A binder for this site on a DUF4176 domain-containing protein from Bacillaceae has to satisfy several kinds of chemistry at once. Hydrophobic and aromatic side chains lie on strands and loops, mixed with backbone groups that can hydrogen bond and bordered by charges of both signs. Covering the greasy parts without stranding the polar ones is the task of an 84-residue helical minibinder. All structures and binding outcomes here come from computer prediction, and none has been measured in the laboratory.

Target sequence: MLYSKKYLPVGSVIGLENDARRLMVIGRQLYSETNNVIRDYAAVSFPNGFIDAQEKFILFDNDDIAIVYHYGYVDEMEMELDRLLTEAESKKD

Starting binder sequence: SKAEELERAASEIEAYVEETYEEAEFKDPADKYTVDMMVINMMKLIKKIKKAKDLSKKIFYKEALEANLAIYKAKLEEVEAKLQ

In silico complex, binder last:
Amino acid sequence: MLYSKKYLPVGSVIGLENDARRLMVIGRQLYSETNNVIRDYAAVSFPNGFIDAQEKFILFDNDDIAIVYHYGYVDEMEMELDRLLTEAESKKD
Amino acid sequence: SKAEELERAASEIEAYVEETYEEAEFKDPADKYTVDMMVINMMKLIKKIKKAKDLSKKIFYKEALEANLAIYKAKLEEVEAKLQ
Repeated sequence: MLYSKKYLPVGSVIGLENDARRLMVIGRQLYSETNNVIRDYAAVSFPNGFIDAQEKFILFDNDDIAIVYHYGYVDEMEMELDRLLTEAESKKD
Repeated sequence: SKAEELERAASEIEAYVEETYEEAEFKDPADKYTVDMMVINMMKLIKKIKKAKDLSKKIFYKEALEANLAIYKAKLEEVEAKLQ
């Protein structure tokens, strides 16, 4: 089996374990200053997105994803960004 | 038992996915990229179905797997159509 992409594209719609909400991915590899860690994803509620400028996005990791309802758009730019994100993940020292 | 039925169904889906993925041809690298992610996500769900001790969790993962399988089948049809 050929290899897999580590990160879902932005625009992907997913459901988390034990959560009935549908979430749309808007970012990858986000640094959380509160917890001083990098999270795999940031997402907003689907289909509404942000309703209020004060709303916070939801942070989670690959292992939290139970289902993918829609895979976001992929082109050469997305494939290149995913390559860079994957390299950054593997070069942690 | 119900647990055994769920695990057997997951193994049947696993075999189907492995076989169809092995035979798939991709004209567009972005399509292969997407299908690879689909396969990985389904294989993770299959492992969760087999490892979960709680029947309600097995049922949940099986339903998620079936939803992902439907998306995968639709994508392969799209990919196959591009080869025509």

The starting binder leans its second helix against the target's Leu8, Pro9, Tyr71 and Val74, while its third helix meets the target's Glu17, Ala66, Ile67 and Tyr69. Every mutation is in the binder, and each mutant is built from and compared with the best design so far.

The first mutant changes aspartate 36 to asparagine, in the second helix, where the aspartate only grazes the target's Leu2 and Tyr3. The change is predicted to be harmless but no help, and is dropped. Asn36 brushes the target's Lys6, and the lost charge apparently had little to do in this pose.

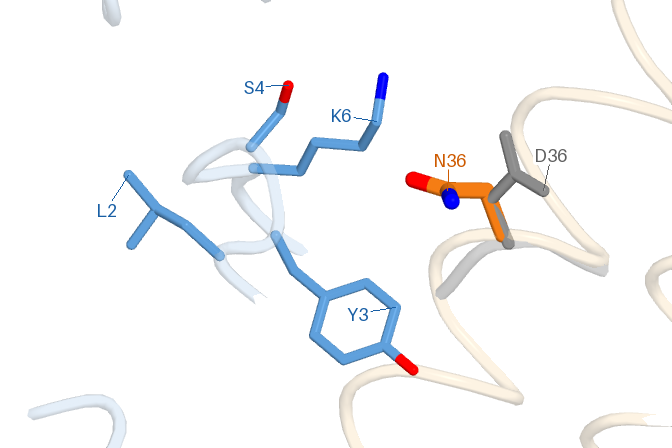
Aspartate 36 to asparagine, with the old side chain in gray, the new one in orange and the target's Leu2, Tyr3, Ser4 and Lys6 in blue. Here and below, any dashes link polar atoms that lie close in one sampled model; only those that persist from model to model count as bonds in the text.

Next come tyrosine 21 to phenylalanine, in the first helix, and lysine 32 to methionine, in the second. Both old residues skim the target's Leu2, and Tyr21 also its Met1. The mutant scores level with the start, which stays. Phe21 rests on Leu2 and Met32 just reaches Met1, so extra hydrophobic contact at the target's chain end seems worth little.

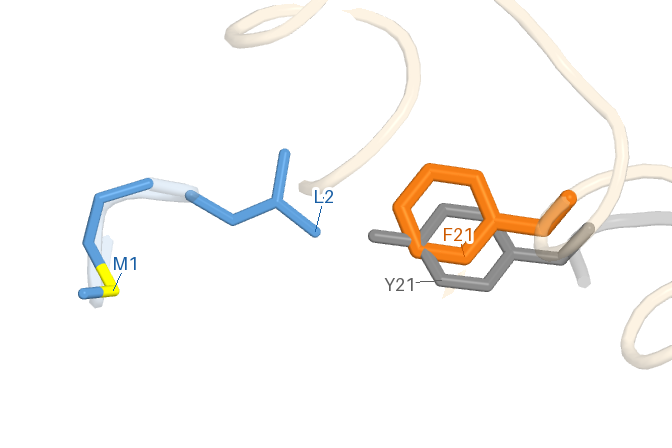
Tyrosine 21 to phenylalanine, near the target's Met1 and Leu2.

Tyrosine 33 to histidine is paired with leucine 45 to asparagine, both in the second helix. Tyr33 lies against the target's Lys5, Val74, Met79 and Asp82, hydrogen bonding to the last, while Leu45 hardly reaches its Ala66. The pair is predicted to boost binding and is carried forward. His33 gives up Lys5 and the hydrogen bond but keeps the other packing, and Asn45 bonds to the backbone of Ala66. The binder's Asp36 now forms a salt bridge with the target's Lys6. The helix may be better seated, though neither mutation can be credited alone.

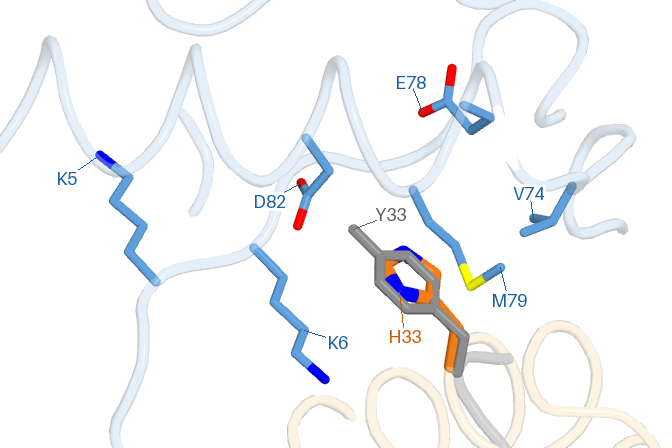
Tyrosine 33 to histidine, among the target's Lys5, Val74, Met79 and Asp82.

Aspartate 36 to glutamate then alters the residue bridging to the target's Lys6. This mutant outperforms its parent in silico and replaces it. Glu36 keeps the salt bridge and also packs against the lysine. Its extra methylene probably lets it lie along that long side chain while still pairing the charges.

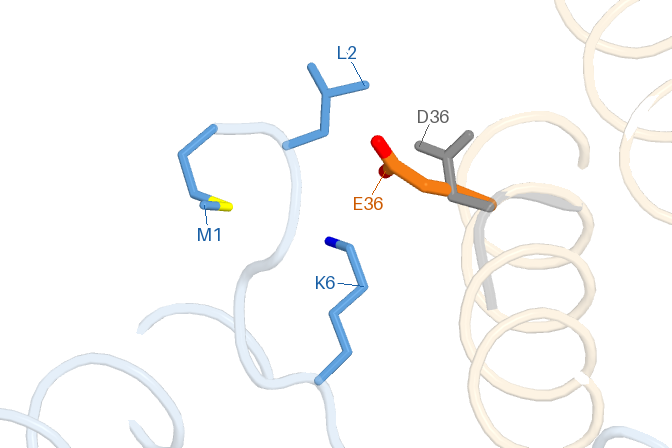
Aspartate 36 to glutamate, beside the target's Lys6.

One mutant combines alanine 30 to leucine, methionine 38 to glutamate, lysine 44 to arginine and asparagine 68 to aspartate. On the target, Ala30 touches Val74, Met38 covers Tyr71, and Lys44 grazes Asn62 and Asp63. From the third helix, Asn68 contacts the target's Ile67 and bonds to the backbone on either side. The set is predicted to be very harmful and is discarded. No reliable complex emerges, so the cause is open, although crowding at position 30, a charge against an aromatic ring and a lost hydrogen bond donor are all plausible.

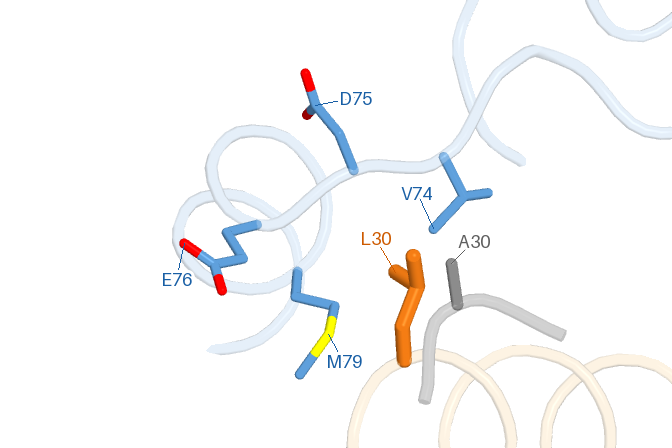
Alanine 30 to leucine, near the target's Val74 and Met79.

Methionine 38 to alanine, on its own, shortens a side chain lying on the target's Tyr71. The mutant is a poorer predicted binder, and methionine stays. Ala38 still touches the ring, but a methyl group presumably covers much less of it.

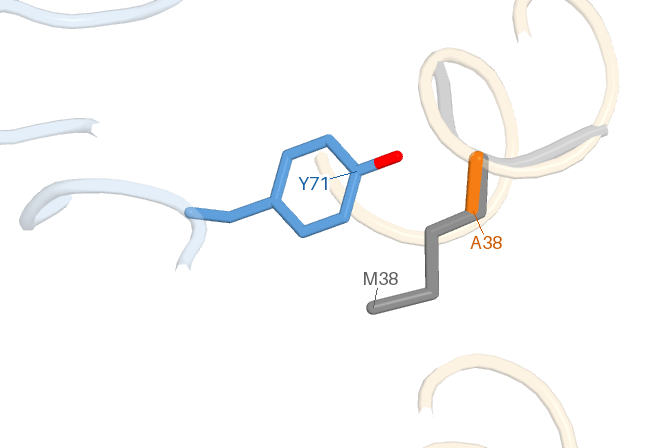
Methionine 38 to alanine, against the target's Tyr71.

Another mutant brings together glutamate 25 to valine, isoleucine 40 to methionine, asparagine 41 to leucine and alanine 67 to phenylalanine. Glu25 sits in a loop with no lasting target contact. Ile40 meets the target's Lys6, Asn41 hydrogen bonds to its Tyr71, and Ala67 touches its Ile67. The combination scores above the best design so far and takes its place. Val25 remains unengaged, Met40 stays on Lys6, Leu41 trades the hydrogen bond for packing on the target's Val68, and Phe67 spans its Ile67 and Tyr69. Fuller hydrophobic coverage of this strand is a likely, though shared, explanation.

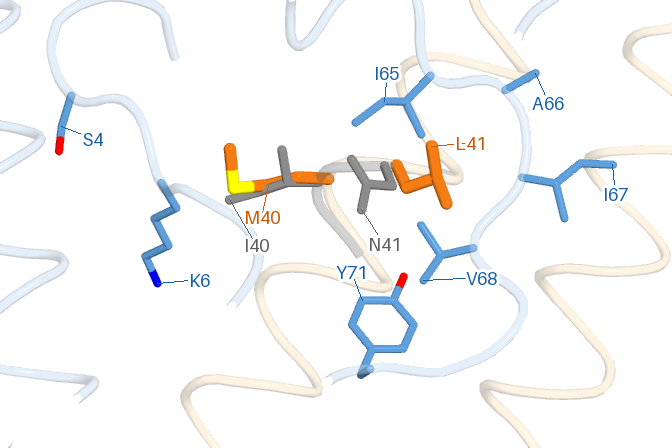
Asparagine 41 to leucine and isoleucine 40 to methionine, with the target's Lys6, Val68 and Tyr71.

Histidine 33 to glutamine arrives with phenylalanine 67 to alanine, isoleucine 71 to methionine and alanine 74 to glutamate. On the target, His33 covers Val74, Met79 and Asp82, Phe67 covers Ile67 and Tyr69, and Ile71 skims Val68 and Tyr71; the binder's Ala74 has no steady partner. Predicted binding is greatly diminished, and the set is rejected. Gln33 retains only Met79, Ala67 only Ile67, and the salt bridge from Glu36 disappears. The binder's Met71 gains both target tyrosines, which apparently cannot offset these losses, while its Glu74 stays unengaged.

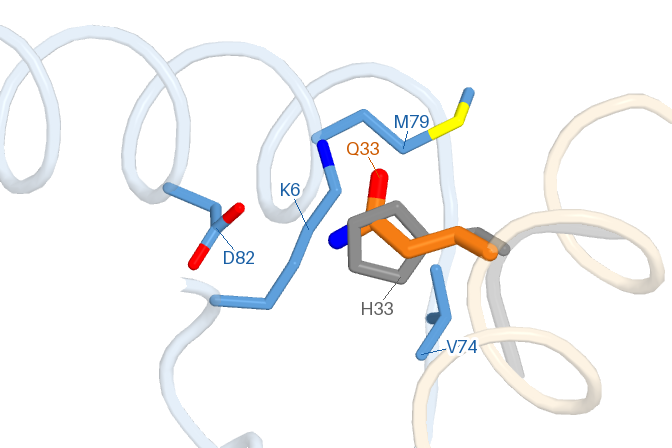
Histidine 33 to glutamine, facing the target's Val74, Met79 and Asp82.

The next mutations are glutamate 36 to leucine, asparagine 45 to glutamate, lysine 57 to glutamine and phenylalanine 67 to isoleucine. Glu36 and Lys57 form salt bridges with the target's Lys6 and Glu17, Asn45 bonds to its Ala66 backbone, and Phe67 lies across its Ile67 and Tyr69. The mutant underperforms in silico and is set aside. Leu36 merely packs on Lys6, Glu45 only grazes the strand, Gln57 loses contact, and the binder's new isoleucine falls short of Tyr69. Any of these losses could contribute.

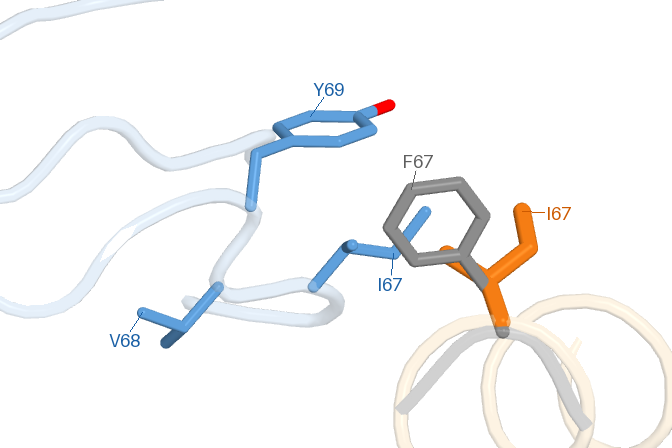
Phenylalanine 67 to isoleucine, beside the target's Ile67, Val68 and Tyr69.

Methionine 38 to phenylalanine and phenylalanine 60 to asparagine alter both contacting helices. Met38 rests on the target's Tyr71, and Phe60 on its Glu17 and Ala66. The pair scores far below the best design so far and is not kept. With no dependable pose to inspect, either a rigid ring at 38 or a missing ring at 60 could be responsible.

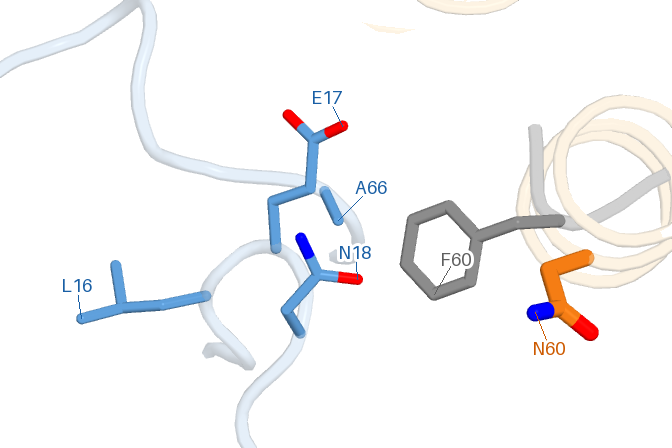
Phenylalanine 60 to asparagine, near the target's Glu17 and Ala66.

Methionine 40 to glycine and asparagine 45 to leucine replace residues that pack on the target's Lys6 and bond to its Ala66 backbone, respectively. Predicted binding is about unchanged, so the parent stays. Gly40 makes no steady contact, Leu45 barely reaches Ala66, and Lys57 loses its salt bridge. The contacts do not explain this tolerance, but none of the three appears indispensable.

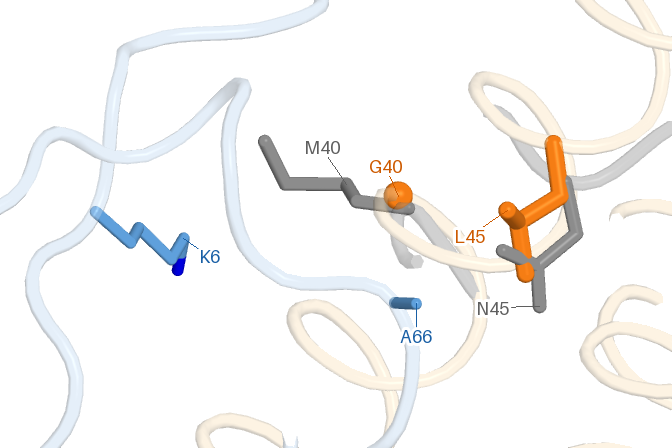
Methionine 40 to glycine and asparagine 45 to leucine, with the target's Lys6 and Ala66.

In another pairing, asparagine 45 to phenylalanine again changes the partner of the target's Ala66 backbone, and alanine 64 to lysine changes a residue touching its Ile67. This is a much poorer predicted binder and is dropped. Both new side chains press on Ala66, while the binder's Phe60 loses that residue and its Lys57 and Tyr61 lose their polar links to the target's Glu17. The added bulk may push the third helix out of place.

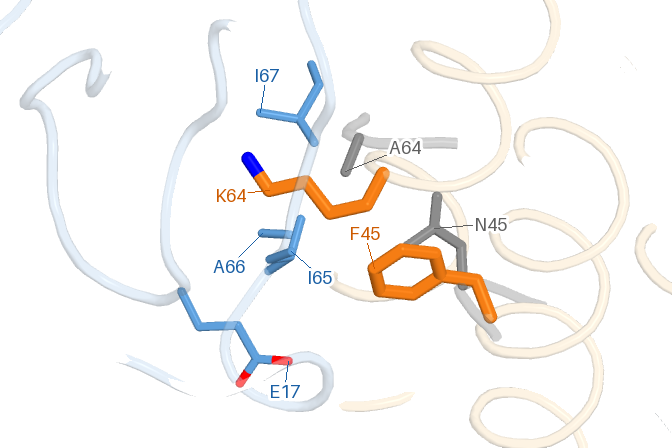
Alanine 64 to lysine and asparagine 45 to phenylalanine, around the target's Glu17, Ala66 and Ile67.

Alanine 30 to methionine is tried with phenylalanine 60 to asparagine. The alanine abuts the target's Val74, and the phenylalanine its Glu17 and Ala66. Together they are predicted to be very harmful, and neither is retained. Again no trustworthy pose forms. Enlarging Ala30 and removing the Phe60 ring have each accompanied such a collapse before, making both suspect without isolating either.

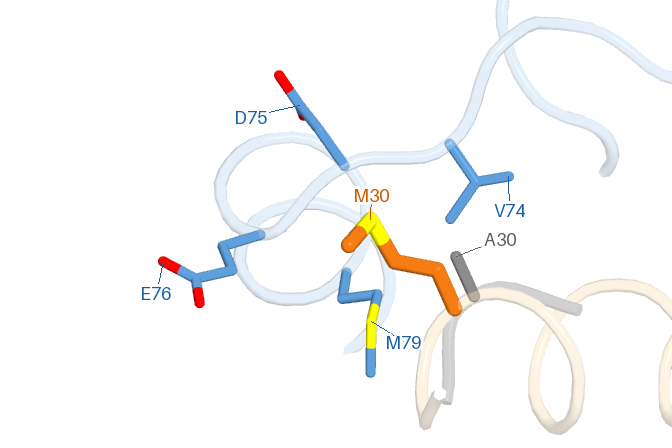
Alanine 30 to methionine, near the target's Val74 and Met79.

Alanine 9 to lysine, at a first-helix position with no steady target contact, accompanies leucine 41 to isoleucine, where the leucine meets the target's Val68. The mutant performs like its parent in silico and is not adopted. Lys9 stays unengaged and Ile41 keeps Val68, suggesting that either branched shape fits.

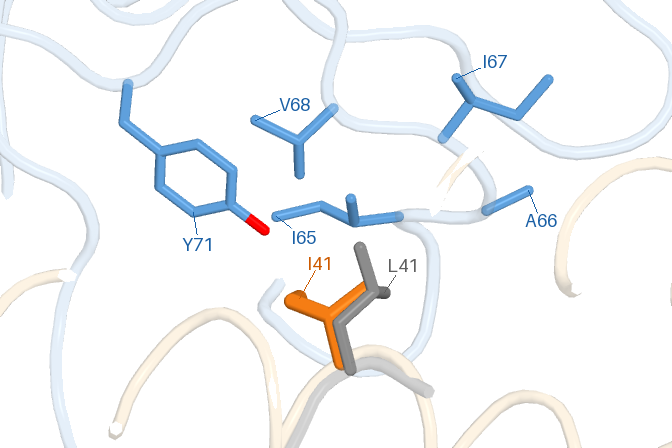
Leucine 41 to isoleucine, beside the target's Val68 and Tyr71.

Proline 29 to tyrosine and methionine 40 to glutamate change residues resting on the target's Met79 and Lys6. The pair is predicted to diminish binding and is discarded. Tyr29 keeps Met79, but Glu40 only skims Ser4 and Lys6, forming no salt bridge, and the binder's Lys48 loses its bond to the target's Asp63 backbone. Since glycine was tolerated at 40, an unpaired charge or the change at 29 is a likelier cause than lost packing.

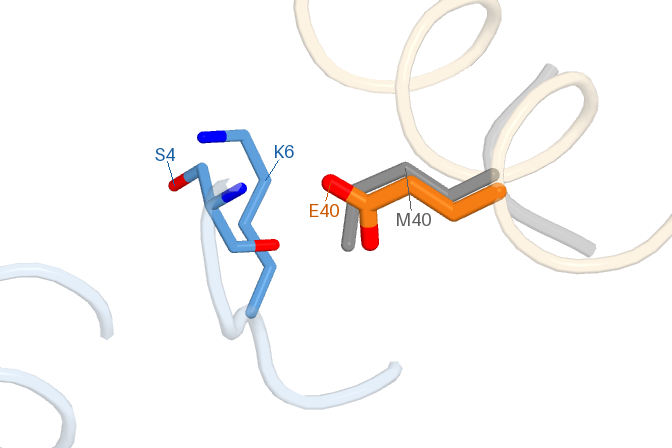
Methionine 40 to glutamate, near the target's Ser4 and Lys6.

Threonine 20 to serine, at a first-helix position lacking steady contact, comes with methionine 37 to isoleucine. Met37 lies along the target's loop from Lys6 to Pro9. The pair is predicted to be helpful and is carried forward. Ser20 remains unengaged, while Ile37 gives up Tyr7 and Pro9, keeps Lys6 and Leu8, and reaches the target's Tyr71. The binder's Leu41 shifts to Leu8, and its Lys44 pairs with the target's Asp63. A compact, branched side chain may fit better between the two loops, though the serine's share is unknown.

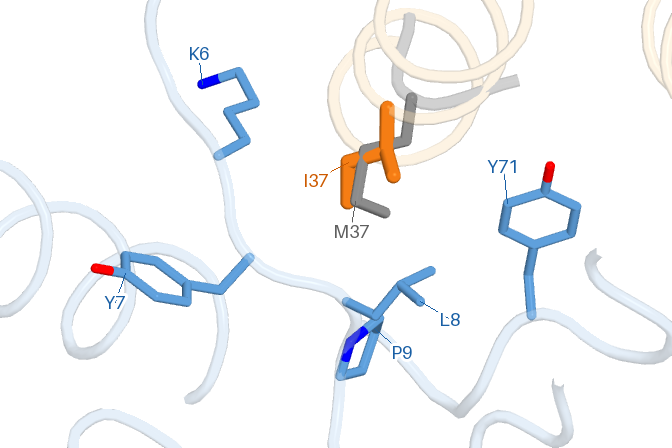
Methionine 37 to isoleucine, among the target's Lys6, Leu8, Pro9 and Tyr71.

Isoleucine 37 to valine is combined with phenylalanine 67 to tyrosine. The isoleucine touches the target's Lys6, Leu8 and Tyr71, and the phenylalanine its Ile67 and Tyr69. The mutant scores about the same and is not adopted. Both replacements keep those partners, probably because one preserves the branching and the other the ring.

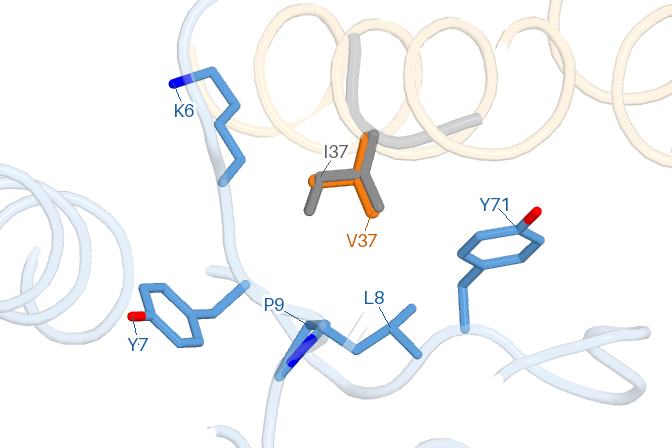
Isoleucine 37 to valine, among the target's Lys6, Leu8 and Tyr71.

The overall best design thus carries Ser20, Val25, His33, Glu36, Ile37, Met40, Leu41, Asn45 and Phe67. It is a far better predicted binder than the start, with a confidently modelled interface.

Final binder sequence: SKAEELERAASEIEAYVEESYEEAVFKDPADKHTVEIMVMLMMKNIKKIKKAKDLSKKIFYKEALEFNLAIYKAKLEEVEAKLQ

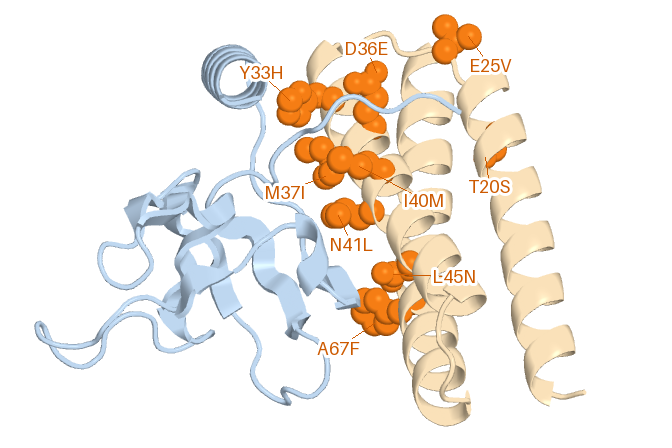
The final complex, with the target in pale blue, the binder in pale orange and the side chains that differ from the start as orange spheres.

For this target, the predictions favor a hydrophobic center on the binder's second helix: branched side chains at 37 and 41, near the target's Leu8, Val68 and Tyr71, and methionine at 38 over Tyr71. They favor glutamate at 36 to pair with the target's Lys6. These preferences are clearest at 36 and 38, where single mutations were compared. Evidence from combined mutations supports histidine at 33 against the target's Val74, Met79 and Asp82, an aromatic ring at 67 across its Ile67 and Tyr69, and keeping Phe60 and Tyr61 beside its Glu17 and Ala66. Positions 40 and 45 are more forgiving, although mutants with glutamate at either, or phenylalanine at 45, score lower. The predictions argue for avoiding bulk in place of Ala30 or Ala64, a trimmed side chain at 38, and the loss of the rings at 33, 60 and 67.